# Mutations in a minibinder against ClpS

The target was the ATP-dependent Clp protease adapter protein ClpS from Alphaproteobacteria.

Target sequence: MLDDERDLTTETKVRTERPKLYKVILLNDDFTPREFVTKVLQAVFRMGESEALGVMMTAHRRGACVVAVFTREVAEEKAKTATELGRQAGFPLTFTTEREE

Starting binder sequence: MDYRREIRRLLRYIRAAIRRLKREGAEDELRYLRRGLRHYRSKKTLKEKYWALKAVEWNVEIALLEVEKRKRRRR

Backbone model:
Amino acid sequence: MLDDERDLTTETKVRTERPKLYKVILLNDDFTPREFVTKVLQAVFRMGESEALGVMMTAHRRGACVVAVFTREVAEEKAKTATELGRQAGFPLTFTTEREE
Amino acid sequence: MDYRREIRRLLRYIRAAIRRLKREGAEDELRYLRRGLRHYRSKKTLKEKYWALKAVEWNVEIALLEVEKRKRRRR
Repeated sequence: MLDDERDLTTETKVRTERPKLYKVILLNDDFTPREFVTKVLQAVFRMGESEALGVMMTAHRRGACVVAVFTREVAEEKAKTATELGRQAGFPLTFTTEREE
Repeated sequence: MDYRREIRRLLRYIRAAIRRLKREGAEDELRYLRRGLRHYRSKKTLKEKYWALKAVEWNVEIALLEVEKRKRRRR
């Protein structure tokens, strides 16, 4: 669009914007075993056992739990990777992303 | 792993927990445990059945914790 080009050429020098941050969110489900969920949280998100169990309990109680925060591209890739690990194992394990304020 | 033996052990534990949860009137917890048991019964292989029961086992442990939390709040 031509108006986008004009905005990029303003006299005010704008430093390259830092990428916005995104939460990775574990959704509760009643069908994925604890041992598998903790294994995914440890492998993809580098959580300790105690932290992983805490995340799972929060997700059970509230329906969801934030597991980590990254740039958009990293958050989406990690959520996709973690969800795919569940799918490959036959579980409905789901991680989503949401922009952090 | 002997999946038949582990499935028997898990079912024994889960059934005992359900009896306790019924005595406690934990109807919301029983609802999701029954859902997990239906999922277990739908599985065809012993390995799949075992892992479905492991998910129910976890939800039993959560259910028992939630019941105990409610009892402490009433006292």

All structures and binding effects here were predicted by a model, and experiments might show otherwise.

## A55F

Evaluation of A55F predicted far poorer binding to the target. Binder A55, on helix 3, had rested against target F31, whereas the phenylalanine mutant could not be placed reliably on the target at all. The helix probably lay too close to the target here to admit an aromatic ring. The starting design remained the incumbent, the best design so far.

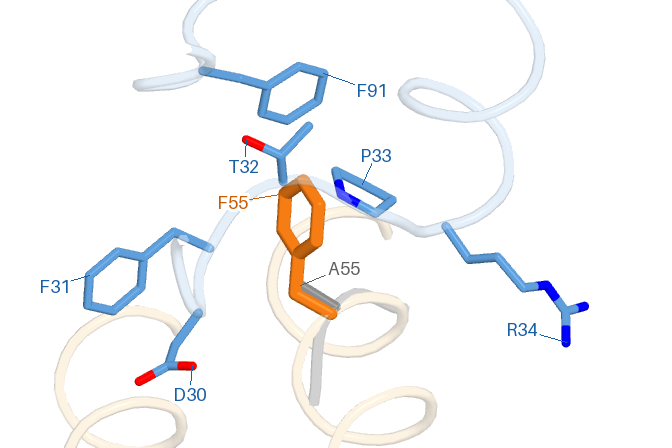
A55F is laid onto the starting pose near target residues D30 to R34 and F91, with the old side chain gray, the new one orange and the target's residues blue. Here and below, any dashes link polar atoms that lie close in one sampled model; the discussion ignores those that don't recur across predictions.

## I62L

Carrying I62L, the binder was predicted to attach much more firmly. Both side chains packed against target H60 from helix 3, and a salt bridge between binder E61 and target R34 disappeared, so the contacts alone did not explain the gain. Leucine branches farther from the backbone and generally suits a helix better, which may have improved the fit. The mutant became the incumbent.

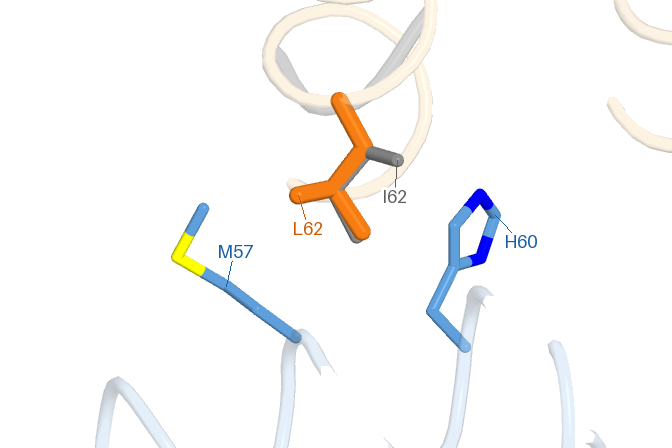
I62L is shown beside target M57 and H60.

## W58G

With W58G installed, the design was expected to prove a far inferior binder. From helix 3, the tryptophan had spread across target R34, L53, M56 and M57, while glycine only grazed R34. Removing the indole presumably uncovered a largely nonpolar patch, and glycine may also have loosened the helix. W58 was retained.

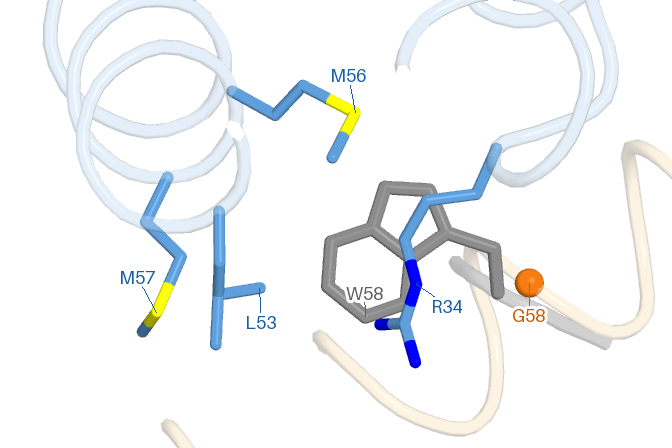
W58G is shown with target R34, L53, M56 and M57.

## E66D

As a result of E66D, predicted affinity toward the target rose. The glutamate, on helix 3, had made no lasting contact, but aspartate formed a hydrogen bond to target H60. Since the charge was unchanged, the shorter side chain probably helped by holding its carboxylate at a better distance from the histidine. The mutation was carried forward.

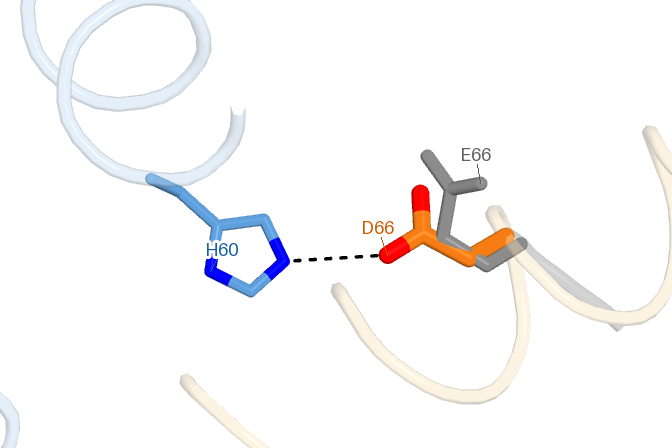
E66D appears next to target H60.

## K69E

Introduced into this binder, K69E was a predicted improvement for binding. Neither residue at this helix 3 position held a steady contact with the target, but binder D66, about a turn away, gained a salt bridge to target R61. Replacing a positive charge with a negative one may have made the region more hospitable to that arginine. K69E joined the incumbent.

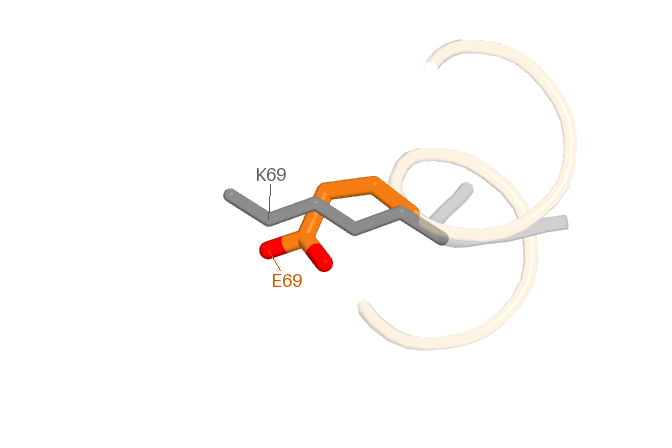
K69E is shown with no target residue near enough to be drawn.

## D66Y

Modelling D66Y suggested essentially unchanged binding. Tyrosine kept a hydrogen bond to target H60 and traded the salt bridge with target R61 for packing against both residues. Elsewhere, binder E69 paired with R61, binder N59 gained hydrogen bonds to target D30 and H60, and binder A55 lost its contact with target P33. The gains and losses apparently cancelled, and D66 stayed.

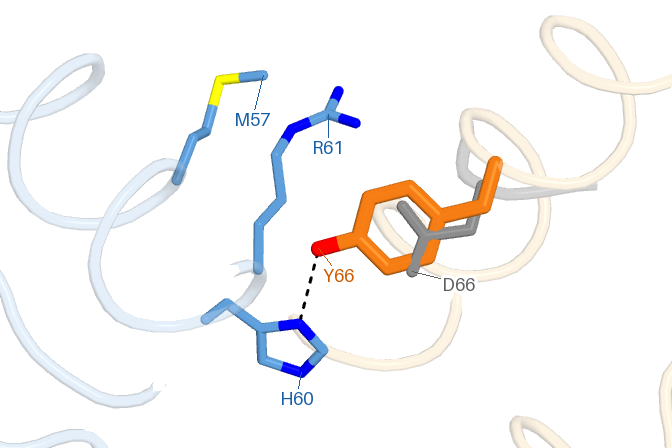
D66Y is shown among target M57, H60 and R61.

## R35L

Carrying R35L, the binder was expected to hold the target less firmly. The arginine, on helix 2, had formed a salt bridge with target D30 and lain against target F31. Leucine offered no charge and scarcely reached the ring. Either loss could have mattered, and this mutant alone could not separate them. The incumbent kept R35.

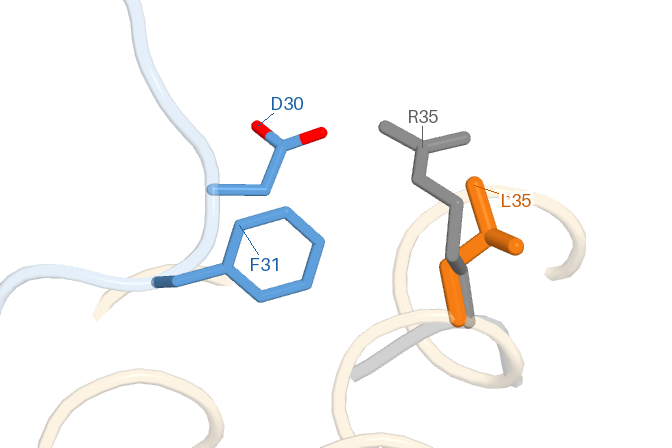
R35L appears beside target D30 and F31.

## Y32R

With Y32R installed, the design was predicted to be a superior binder. In the incumbent, this helix 2 tyrosine had leaned on target H60. Arginine instead packed against target D30 and formed a salt bridge with it. Binder K54 also gained contact with target P33, while binder D66 lost its bridge to target R61. The new pairing with the acidic loop residue plausibly outweighed the losses, and Y32R was adopted.

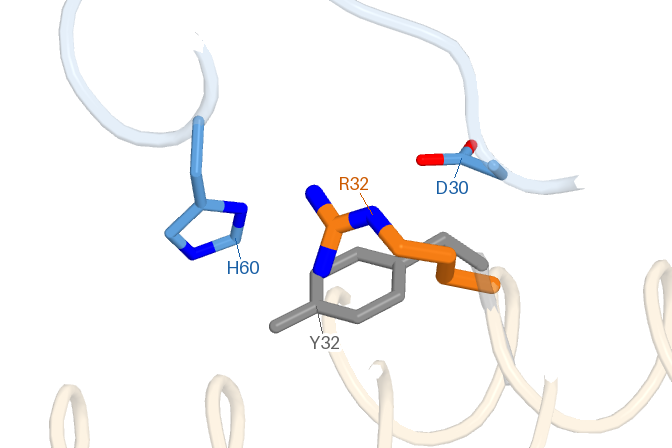
Y32R is shown with target D30 and H60.

## H39V

As a result of H39V, computed affinity was neither appreciably gained nor lost. Histidine and valine both packed against target F31 from helix 2. A small nonpolar side chain thus seemed sufficient for this contact, with no evident need for the imidazole's polar atoms. The incumbent retained H39.

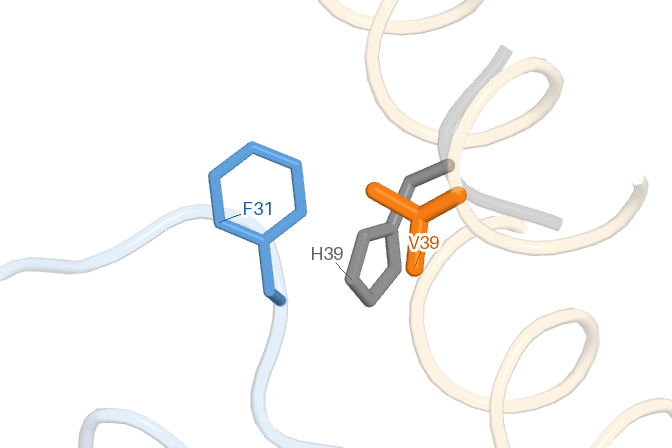
H39V is shown against target F31.

## L62Y

Introduced into the incumbent, L62Y was a large setback for predicted binding. Tyrosine kept leucine's contact with target H60 and also reached target M57, while binder R32 gained packing and a hydrogen bond with H60. However, binder K54 and A55 both parted from target P33, and binder D66 lost its hydrogen bond to H60. The bulky ring may have shifted helix 3, gaining local contacts at the expense of others along its length. L62 stayed.

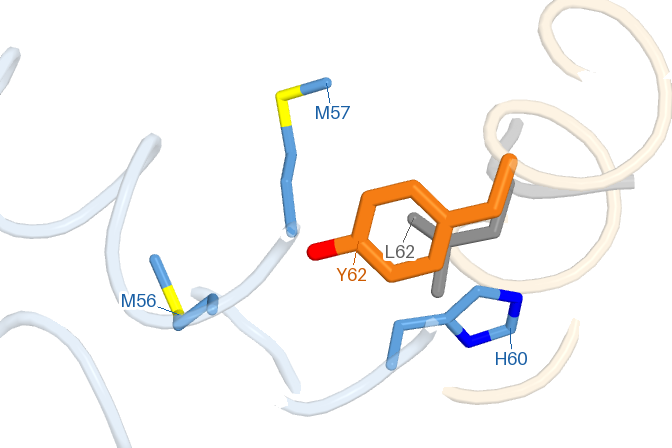
L62Y appears with target M56, M57 and H60.

## R32E

Evaluation of R32E predicted much poorer binding. The arginine's packing and salt bridge with target D30 vanished, leaving a glutamate close to that aspartate. Attraction had probably become repulsion, which supported the view that the charge pair accounted for the benefit of Y32R. The mutation was discarded.

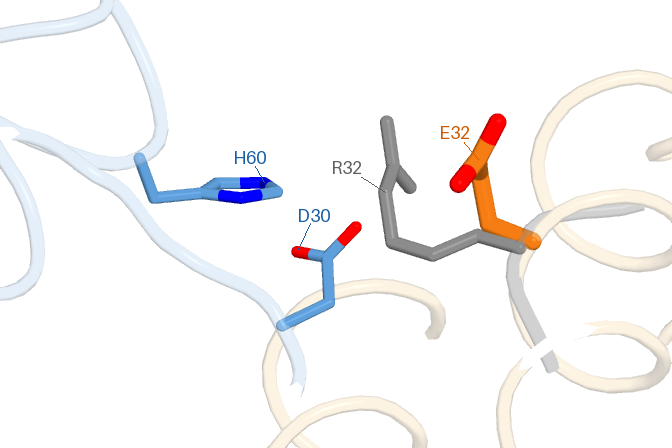
R32E is shown near target D30 and H60.

## R32K

Carrying R32K, the binder was predicted to attach with about equal firmness. Lysine reproduced both the packing and the salt bridge with target D30. Taken with the tyrosine and glutamate results, this suggested that binder position 32 needed a positive charge on a long side chain, which either basic residue could supply. R32 remained in place.

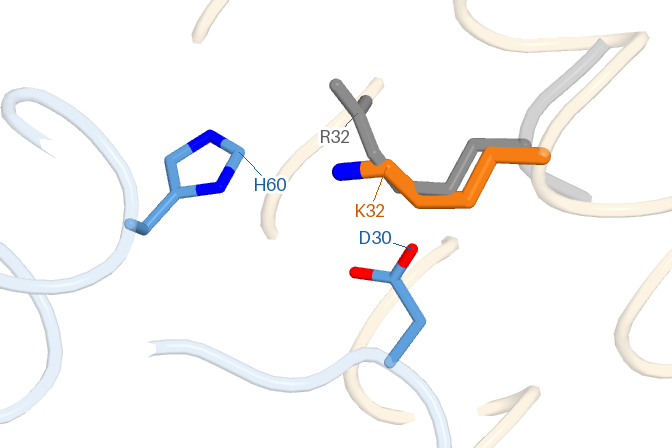
R32K is drawn with target D30 and H60.

## R35E

With R35E installed, the design was expected to prove a roughly equivalent binder. The new glutamate still packed against target F31, although it put a like charge near target D30 in place of the salt bridge, and binder K54 lost contact with target P33.

The comparison with R35L was informative, though that mutant came from an earlier incumbent. Both lost the bridge, but only leucine lost most of the F31 contact, and only leucine fared worse. Packing therefore seemed to matter more than charge here, perhaps helped by binder R32 now pairing with D30. R35 was kept.

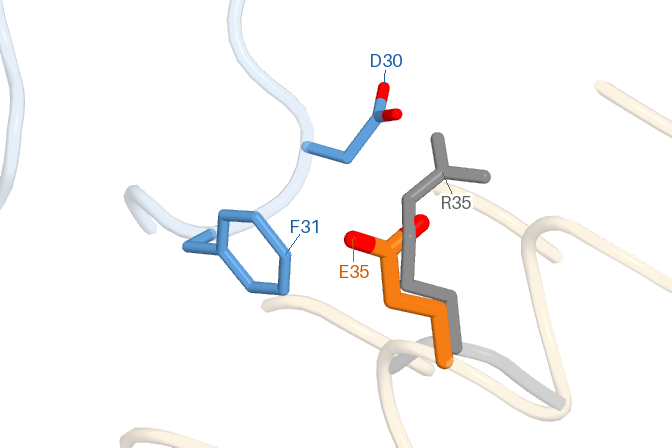
R35E appears alongside target D30 and F31.

## K54R

As a result of K54R, predicted affinity fell. From helix 3, lysine had packed against target P33 and formed a salt bridge with target E35, whereas arginine kept only the bridge. Binder E57 also ceased to lie near the like charge of target E35, but any relief was insufficient. The broader guanidinium group may have been unable to reach its partner while lying against the proline. The incumbent kept K54.

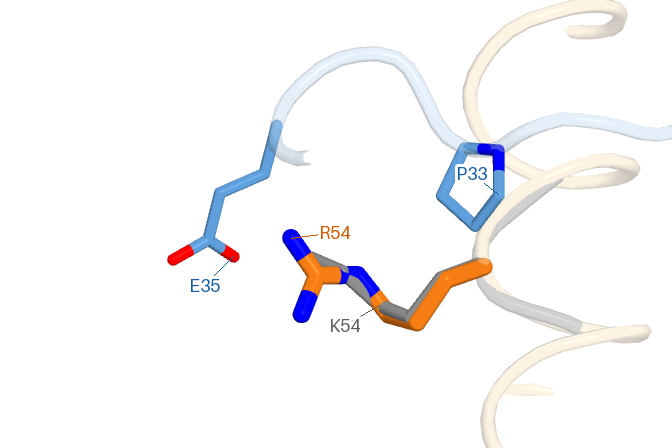
K54R is shown with target P33 and E35.

## L62F

Introduced into this binder, L62F was a severe setback for modelled binding. Like tyrosine, phenylalanine touched target M57 as well as H60, and binder R32 gained packing and a hydrogen bond with H60. Again binder K54 and A55 lost target P33, and binder D66 lost its hydrogen bond to H60. Because the pattern recurred without a hydroxyl, the ring's bulk was the likely cause in both mutants. Leucine was retained.

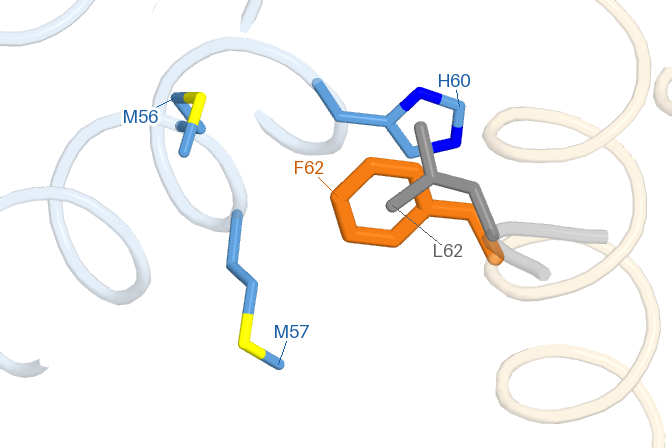
L62F is drawn beside target M56, M57 and H60.

## A55V

Modelling A55V suggested far poorer binding. The alanine's methyl group had nestled against target F31 and P33, and with valine no dependable bound arrangement emerged. As phenylalanine had done the same, the site appeared too tight for even a modest enlargement, though valine's weaker preference for helices may have contributed. A55 stayed.

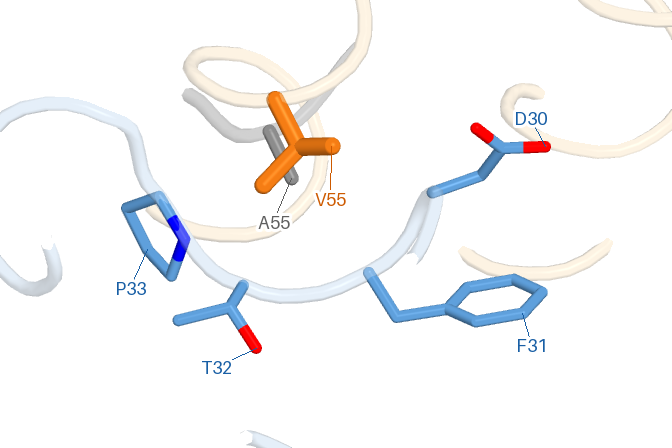
A55V is laid onto the incumbent's pose beside target D30, F31, T32 and P33.

## W58E

Carrying W58E, the binder was predicted to attach far less firmly. In the incumbent, tryptophan lay against target R34 and L53. Glutamate packed against target P33 and R34 and made a hydrogen bond to the R34 backbone, but did not reach L53. Binder K54 lost both target P33 and its bridge to target E35, binder E57 no longer lay near E35, and binder R32 gained contact with target H60. As with glycine, the loss of a broad nonpolar surface was the likely cause, and the mutation was dropped.

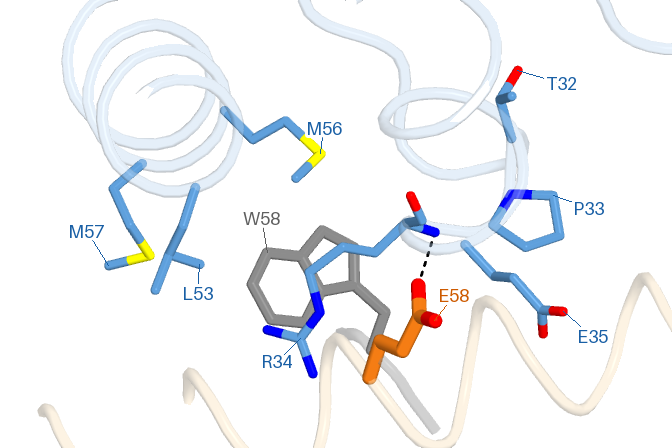
W58E is shown with target residues T32 to E35, L53, M56 and M57.

## I62L/E66D/K69E/Y32R

The last incumbent, carrying I62L/E66D/K69E/Y32R, was the best design overall. It was predicted to bind far better than the starting design, and its interface was modelled with confidence.

Final binder sequence: MDYRREIRRLLRYIRAAIRRLKREGAEDELRRLRRGLRHYRSKKTLKEKYWALKAVEWNVELALLDVEERKRRRR

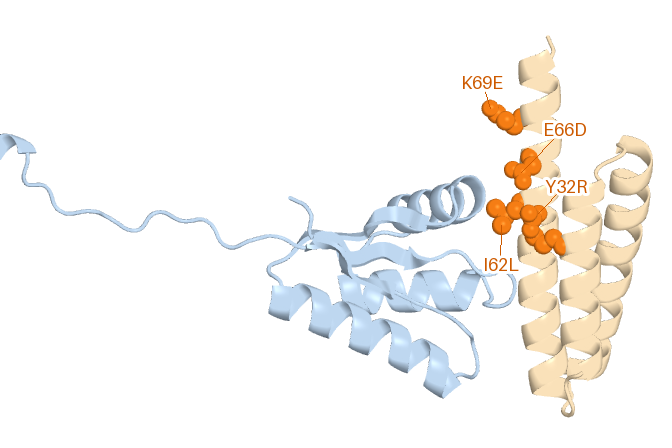
The final complex is shown with the target pale blue, the binder pale orange and the side chains that differ from the start as orange spheres.

## What the predictions favored against ClpS

The predictions favored a closely fitted helix 3 on the binder: alanine at 55 against target F31 and P33, tryptophan at 58 over target R34 and L53, and leucine at 62 against target H60. Lysine was preferred at 54, where it both lay on target P33 and paired with target E35. Binder W51 contacted target P33 and F91, and binder N59 bonded to the backbone of target D30, but neither was mutated, so their importance remained untested.

Around this core, the preferred binder had arginine or lysine at 32 to pair with target D30, and side chains at 35 and 39 able to pack against target F31. Position 66 did best with a hydrogen bond to target H60, from either aspartate or tyrosine, and glutamate was favored over lysine at 69 despite making no steady contact.

The predictions argued against enlarging binder A55, replacing W58 with a tiny or acidic residue, and placing an aromatic ring at 62, an acid at 32, arginine at 54 or leucine at 35. Extra contacts at one position brought no predicted benefit when the packing against the target's F31 and P33 loop suffered.